# Interface mutations in a minibinder against a tail fiber assembly protein

## The starting design and its pose

The starting design is a 76-residue minibinder with four strands and a helix, modelled with its fourth strand paired to a strand of the target, a tail fiber assembly protein from Enterobacteriaceae. All structures and outcomes described here are computed predictions, and none has been checked by experiment.

Target sequence: MNNAAAVLDQNGIAITAGDITVYNYDAENREYLSATVEYLAYGVGIPAHSCIDAPPEKRPGFAVCRDTDQNIWKYVPDHRGETVYSTENGNAVQITQPGDYPPDTTVKQPATIYDVWDGETWVTDAGRQHAAELEAAGAHPESIPRPSSQPRINSPRKSGNLFAG

Starting design: MSSYEVLKKEKRKISDNIEVEIEYILQNGTDKVQVSVFAKKKGSKEPDVMYVGMTKEENADKFAENLVKLAKKELQ

A model of the two together, with the target as the first chain:
């Protein structure tokens, strides 16, 4: 099909109907997605979340995103595929969006579930770890035999994760 | 043969607390130049803002100045 090129006014509205290449970006994270050819009738604007500026070349380690306030492209750090850990609870956090590392996360993995973040590193709460190790071994020095084990906390179906951040 | 050629790179201190690096890259075989502005606050290890866009070579300096203004506004 042989269509003439669209001509747009300063507001992106077609004043001559025709085809135009637009560059689409994600509605939420504004990452560049694709180029498409759109037919615009007279008085019709380009699609939402698109622009007529071609994106720049990709750079390793970066995503290309449309700036929220300015009508320009930018490079945004891209850490997707990396695993980091919440400094609040030690849980692994997957990075699924472009951008800086999530706040309150670290690349350092806690050694135990009893580790607490001190602002620079994980520090094990030795008292809780020791108590848990004694319980697992079934020994209590000077104590009567250990009482029956408590039911596992994972019995409730609604919310049983004591370490949720 | 490369599909692009670096025309120039510039470094500026635009205030006591903000530095920028500007990169001009020609798309070979065209009159199109990619202009990138990497701006950072003093003490930052990496750029805080990296604005980029394509323009005609004749407009590249003007476009770069606009990106520098936007970067300065963002970081102040």
């Amino acid at each position: 099909m042989n269509n003439a090129a669209a001509v747009l006014d300063q507001n992106g509205i077609a004043i001559t109907a025709g085809d135009i290449t637009v560059y689409n970006y994600d509605a939420e994270n504004r990452e560049y997605l694709s180029a498409t050819v759109e037919y615009l009738a007279y008085g019709v604007g380009i699609p939402a979340h698109s622009c007529i500026d071609a994106p720049p070349e990709k750079r390793p380690g970066f995503a290309v995103c449309r700036d929220t306030d300015q009508n320009i492209w930018k490079y945004v750090p891209d850490h997707r595929g990396e695993t980091v850990y919440s400094t609040e609870n030690g849980n692994a956090v997957q990075i699924t969006q472009p951008g800086d590392y999530p706040p309150d996360t670290t690349v350092k993995q806690p050694a135990t579930i009893y580790d607490v973040w001190d602002g620079e590193t994980w520090v094990t709460d030795a008292g809780r770890q020791h108590a848990a190790e004694l319980e697992a071994a079934g020994a209590h020095p000077e104590s009567i035999p250990r009482p029956s084990s408590q039911p596992r906390i994972n019995s409730p179906r609604k919310s049983g994760n004591l370490f949720a951040g | 043969m490369s599909s692009y050629e670096v025309l120039k790179k510039e470094k500026r201190k635009i205030s006591d607390n903000i530095e920028v690096e500007i990169e001009y890259i020609l798309q070979n075989g065209t009159d199109k130049v990619q202009v990138s502005v990497f701006a950072k606050k003093k003490g930052s290890k990496e750029p805080d803002v990296m604005y980029v866009g394509m323009t005609k070579e004749e407009n590249a300096d003007k476009f770069a100045e606009n990106l520098v203004k936007l970067a300065k506004k963002e970081l102040q």

On strand 4, binder M50 and V52 form backbone hydrogen bonds with target Y75 and W73, respectively. The M50 side chain rests on target F62 and Y75, binder Y51 on target I72 and K74, and V52 on target P56, W73, K74 and Y75. From the helix, binder L67 meets target I72 and binder L70 meets target Q70.

On the other strands, binder Y4 lies against target E57, and binder E23 forms a salt bridge with target R59. Binder Q34 touches target P56 and hydrogen-bonds to target Y75 and the E57 backbone. Each candidate is made from, and compared with, the best design so far, called the working design. All mutations are in the binder.

## The sheet and its pairing strand

F38L is predicted to make binding much weaker. Binder F38, on strand 3, only grazes target R59 and Y75, yet with leucine there the binder cannot be placed reliably. Such light contacts do not explain so large a loss. The starting design remains the working design.

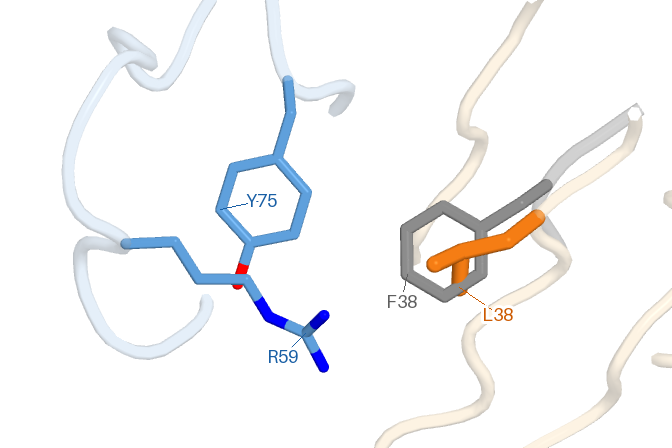
Binder F38L is shown with target R59 and Y75, with the old side chain in gray, the new one in orange and target residues in blue. Here and below, any dashes link polar atoms that lie close in one sampled model; a bond that most other predictions lack is treated as absent in the text.

If Q27E+Q34R+L70V goes ahead, the working design is expected to be outperformed as a binder. Binder position 27 has no lasting target contact before or after. R34 gives up the glutamine's hydrogen bonds and only brushes target P56, while the smaller V70 still meets target Q70.

The pose shifts, bringing binder M54 against target D53 and letting binder N66 hydrogen-bond to target Q70. The binder's E23 salt bridge is lost, as is the packing of its V52 against target W73 and K74. The new seating may account for the gain, but no single mutation can be credited. All three are carried forward.

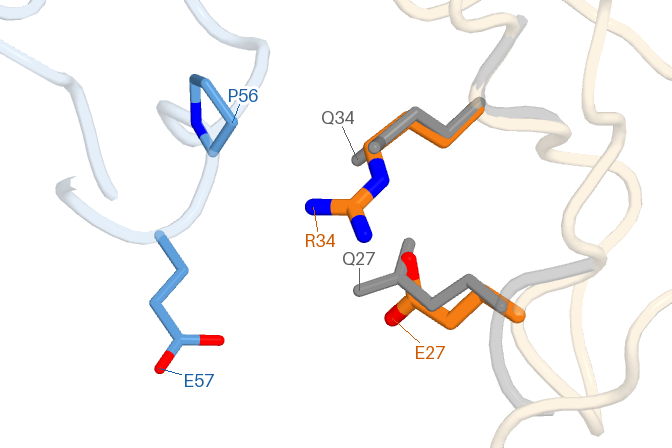
Binder Q34R and Q27E are shown with target P56 and E57, with the old binder laid onto the new pose.

Think of M1Q+V49P as a large predicted downgrade to binding. Neither binder M1, in the terminal loop, nor V49, on strand 4, holds a steady contact with the target, but the candidate has no dependable pose. Proline lacks a backbone NH and fits poorly within a strand, so it may disturb the pairing at neighbouring M50. The pair is set aside.

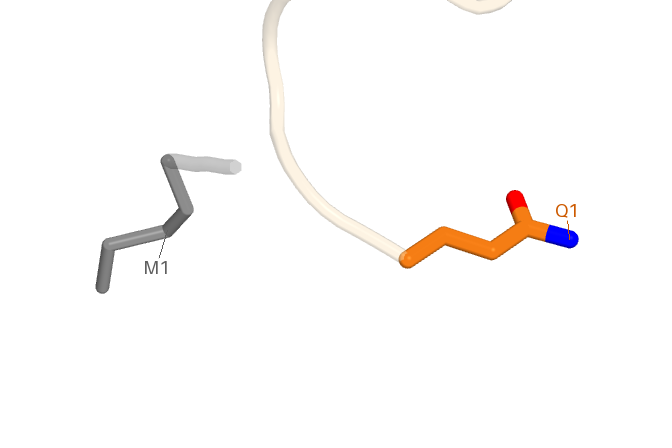
Binder M1Q is shown with the candidate laid onto the earlier pose and no target residue near enough to draw.

Y51F+V52A makes predicted binding weaker. Binder F51 keeps the tyrosine's contacts with target I72 and K74, and A52 still touches target P56 and pairs with the target W73 backbone. Binder R34 gains contact with target P56 and a hydrogen bond to the P55 backbone, and binder E74 forms a salt bridge with target K74. However, binder N66 loses its hydrogen bond to target Q70. That loss and alanine's smaller nonpolar surface may outweigh the additions, and the working design stays.

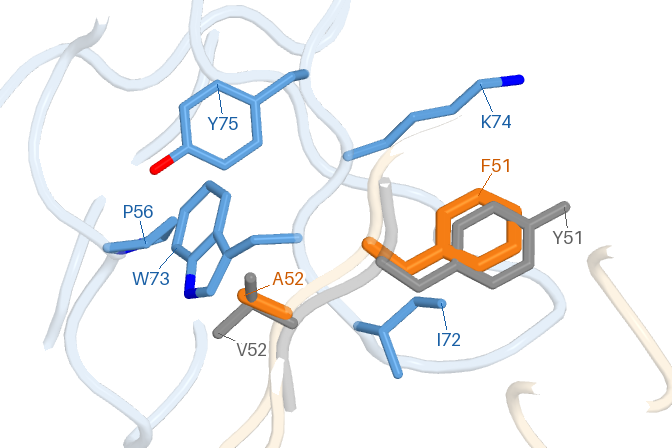
Binder V52A and Y51F are shown with target P56, I72, W73, K74 and Y75.

## Strand 4 and the neighbouring helix

If V52A+M54L+F63L goes ahead, the working design is predicted to remain by far the better binder. In that design, V52 sits against target P56, M54 against target D53, and helix residue F63 against target I72. With all three replaced, no reliable complex emerges. Shrinking or reshaping these side chains plausibly spoils the fit even though they stay hydrophobic, but their separate shares are unresolved.

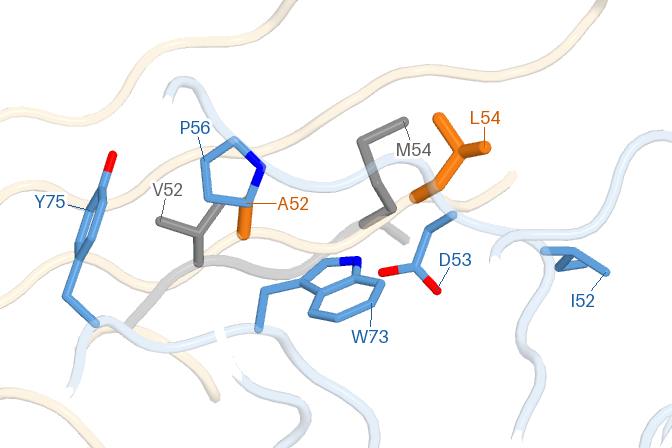
Binder V52A and M54L are shown with target I52, D53, P56, W73 and Y75.

V52E+M54D+L67A amounts to a severe downgrade in modelled binding, and the binder's placement becomes uncertain. Glutamate puts a charge where valine met the nonpolar ring of target P56, and aspartate brings a like charge toward target D53. Alanine removes most of the side chain that reached target I72. Any of these could contribute, and none is kept.

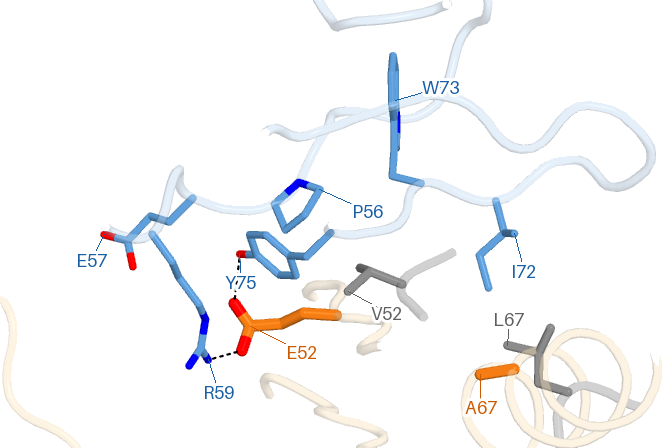
Binder V52E and L67A are shown with target P56, E57, R59, I72, W73 and Y75.

V49P alone makes computed binding much weaker. Neither valine nor proline here keeps a contact with the target, but the pose moves. Binder M50 loses its backbone hydrogen bond with target Y75 and its contact with target F62, and binder F63 leaves target I72. New contacts do not compensate: binder R34 bonds to the target P55 backbone, binder P47 meets target F62, and M50 meets target P56.

The likely cause is distortion of the pairing strand, which would also be enough to account for the M1Q+V49P result. Valine is retained.

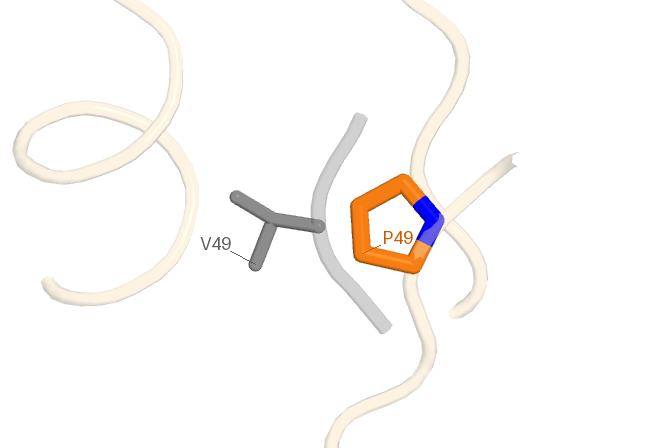
Binder V49P is shown with no target residue close enough to draw.

If Y51L+V52Y+G53W is introduced, the working design is expected to stay well ahead as a binder. Its Y51 lies across target I72 and K74, its V52 meets target P56, and its G53 just reaches target I72. The candidate yields no trustworthy pose. Large rings at binder positions 52 and 53 may crowd the paired strands, while leucine removes the flat aromatic surface at 51.

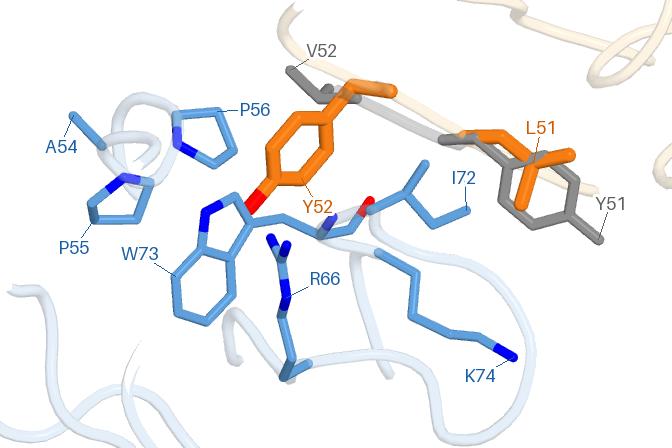
Binder V52Y and Y51L are shown with target A54, P55, P56, R66, I72, W73 and K74, with the candidate laid onto the earlier pose.

Think of G53A+L67M as a steep downgrade to predicted binding. Binder G53 skims target I72 and L67 sits against it, whereas the candidate cannot be positioned with confidence. Both mutations are chemically modest, which suggests that the packing around I72 has little room for an added methyl group, a longer and more flexible chain, or both. Neither is adopted.

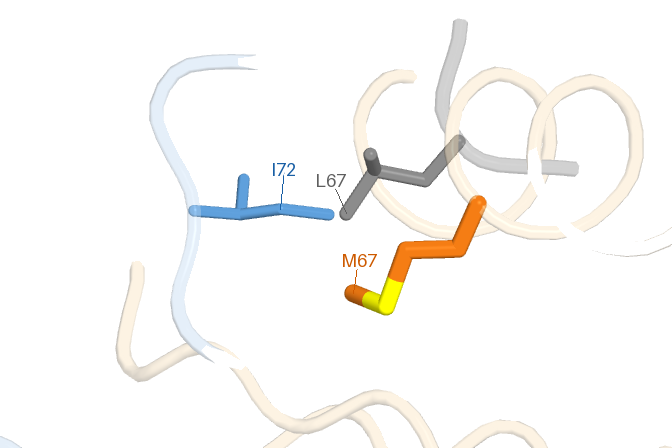
Binder L67M is shown with target I72.

V52A by itself is predicted to make binding far weaker. Valine contacts target P56 and pairs with the target W73 backbone, but alanine leaves no well-defined pose. A branched side chain probably helps both to fill the space beside P56 and to keep the strand extended. The same mutation was less damaging alongside Y51F, for reasons the contacts do not establish. V52 stays in the working design.

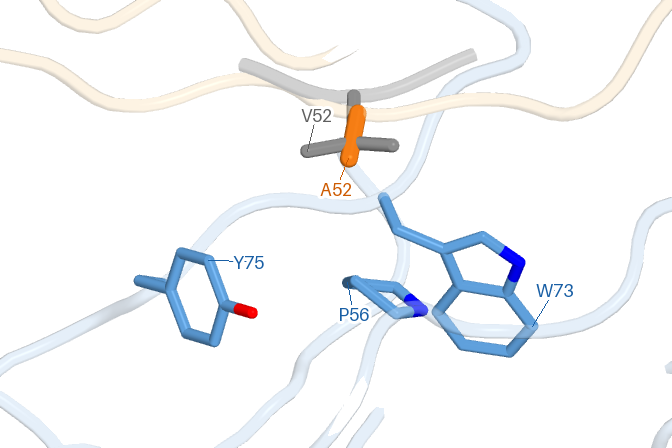
Binder V52A is shown with target P56, W73 and Y75.

## The helix and strand 3

If F38E+F63Y goes ahead, the working design is predicted to remain much the better binder. In its pose, binder F38 rests on target R59 and F63 on target I72. Glutamate could in principle pair with the arginine, but the candidate gives no reliable pose to support that idea. Losing the ring at 38 or adding a hydroxyl to the nonpolar contact at 63 could each be costly.

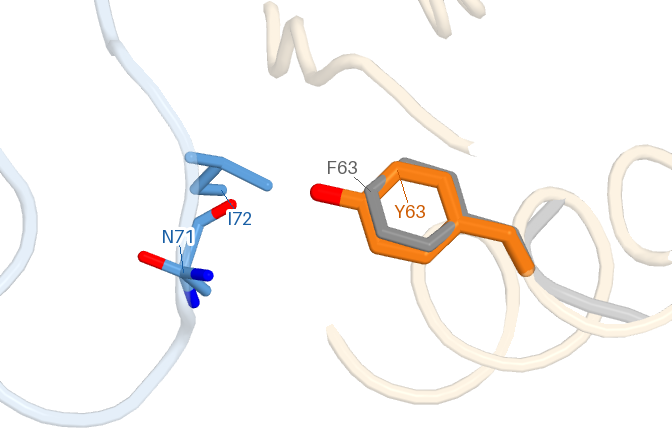
Binder F63Y is shown with target N71 and I72, with the candidate laid onto the earlier pose.

F63L alone counts as a large downgrade to modelled binding. Replacing the ring that meets target I72 with leucine leaves the binder without a dependable placement. Hydrophobicity alone seems insufficient, and the size and shape of phenylalanine may matter for this contact or for seating the helix on the binder's own sheet. The earlier V52A+M54L+F63L candidate thus contained two mutations that are each harmful alone. F63 is retained.

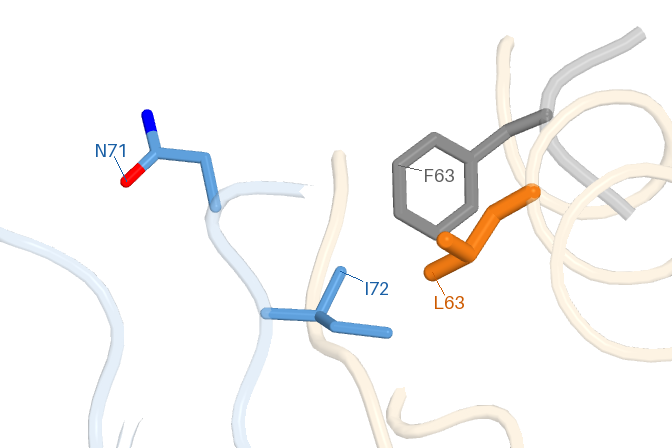
Binder F63L is shown with target N71 and I72.

F38S+V52L makes predicted binding weaker. Binder S38 loses the contact that phenylalanine made with target R59, while L52 preserves both the contact with target P56 and the backbone bond to target W73. Either the missing ring or leucine's different shape may be responsible. Unlike F38L in the starting design, this candidate keeps a defined pose, so the ring is not always required for docking. The working design is unchanged.

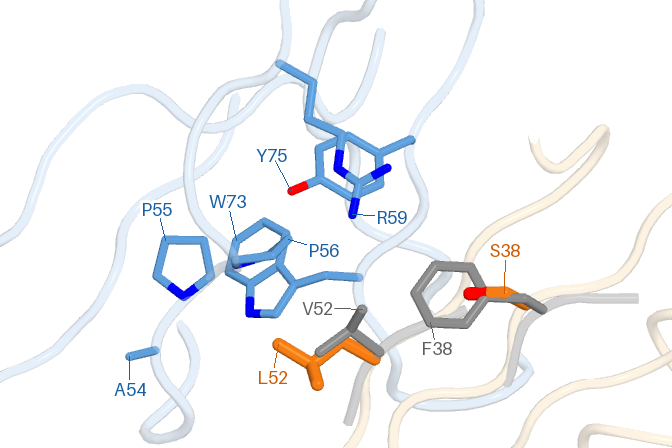
Binder V52L and F38S are shown with target A54, P55, P56, R59, W73 and Y75.

If F63N+V70N is introduced, the working design is expected to remain the far stronger binder. Its helix presents F63 to target I72 and V70 to target Q70, and with asparagine at both sites no convincing complex forms. Given the F63L result, losing the phenylalanine is a plausible cause, although the effect of V70N is not isolated.

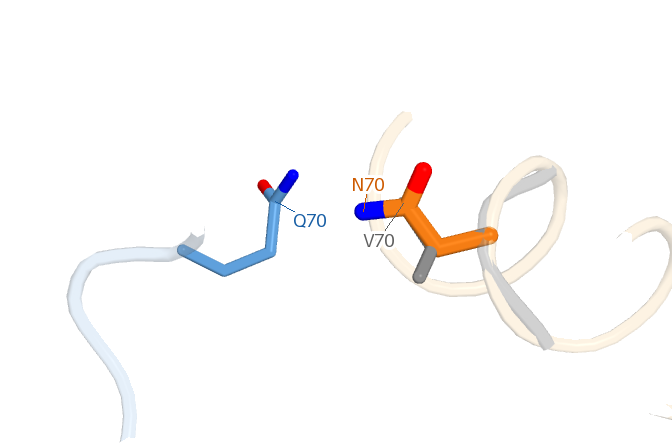
Binder V70N is shown with target Q70, with the candidate laid onto the earlier pose.

## Positions outside the contact surface

Think of V20A as a predicted upgrade to binding. Binder position 20, on strand 2, makes no persistent target contact as either valine or alanine. Elsewhere, binder V70 ceases to rest on target Q70. The contacts do not explain the gain, though an adjustment within the binder's own fold is possible. V20A joins the working design.

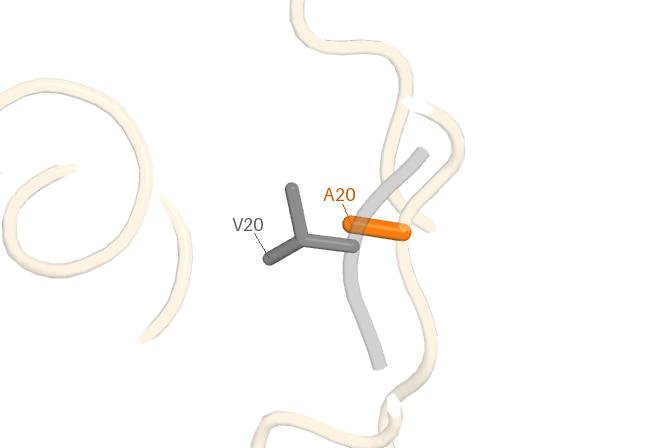
Binder V20A is shown with no target residue near enough to draw.

M1Q+D48E is predicted to make binding stronger. Neither binder position engages the target steadily before or after, so the contacts offer no explanation and neither mutation can take sole credit. D48E keeps the negative charge on strand 4, and glutamate generally suits strands better than aspartate, which may help. Both mutations are carried forward.

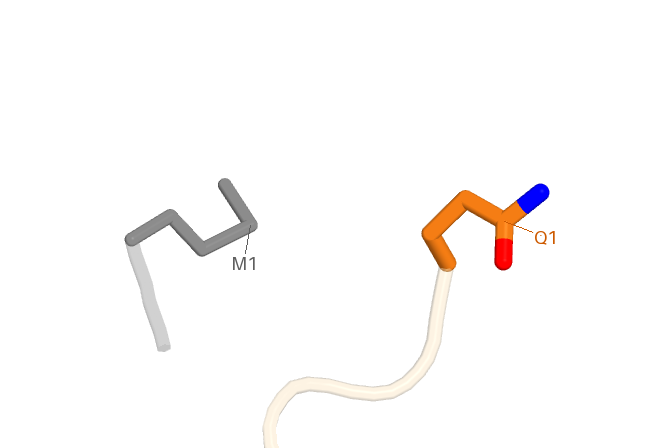
Binder M1Q is shown with the old binder laid onto the new pose and no target residue close enough to draw.

## The interface as a whole

The best design overall is M1Q+V20A+Q27E+Q34R+D48E+L70V. It is predicted to bind far better than the starting design, and its interface is modelled with confidence.

Final design: QSSYEVLKKEKRKISDNIEAEIEYILENGTDKVRVSVFAKKKGSKEPEVMYVGMTKEENADKFAENLVKVAKKELQ

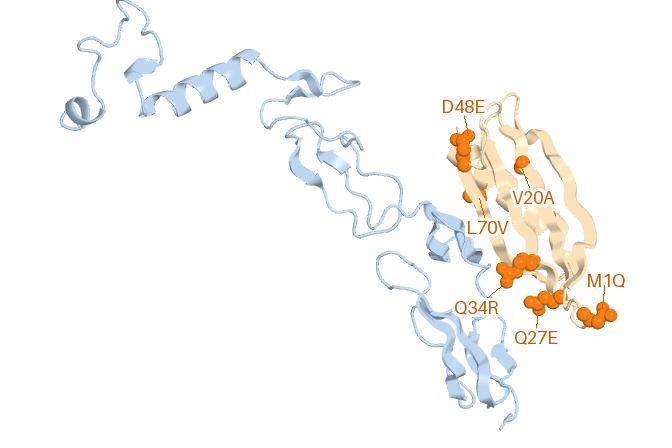
The whole final complex is shown with the target in pale blue, the binder in pale orange and the side chains that differ from the start as orange spheres.

The predictions favor a regular binder strand whose backbone pairs with target Y75 and W73 through positions 50 and 52. Methionine at 50 supplies a flexible nonpolar chain against target R59, F62 and Y75. An aromatic ring at 51 covers target I72 and K74, and compact, branched valine at 52 fits beside target P56. The favored strand continues with glycine at 53 and methionine at 54, the latter against target D53, although positions 51, 53 and 54 were changed only in combinations and 50 was never varied.

On the binder's helix, the models favor F63 and L67 around target I72, with polar N66 hydrogen-bonding to target Q70. On strand 3, binder F38 lies against target Y75 in the final pose, and binder R34 bonds to the target A54 backbone.

The predictions argue most directly against proline at binder position 49, alanine at 52, and leucine at 38 or 63. Combined mutations also caution against acidic residues at 52 and 54, added bulk at 52 and 53, and polar groups at 63. They favor preserving the paired strand and its hydrophobic contacts while varying the positions around them.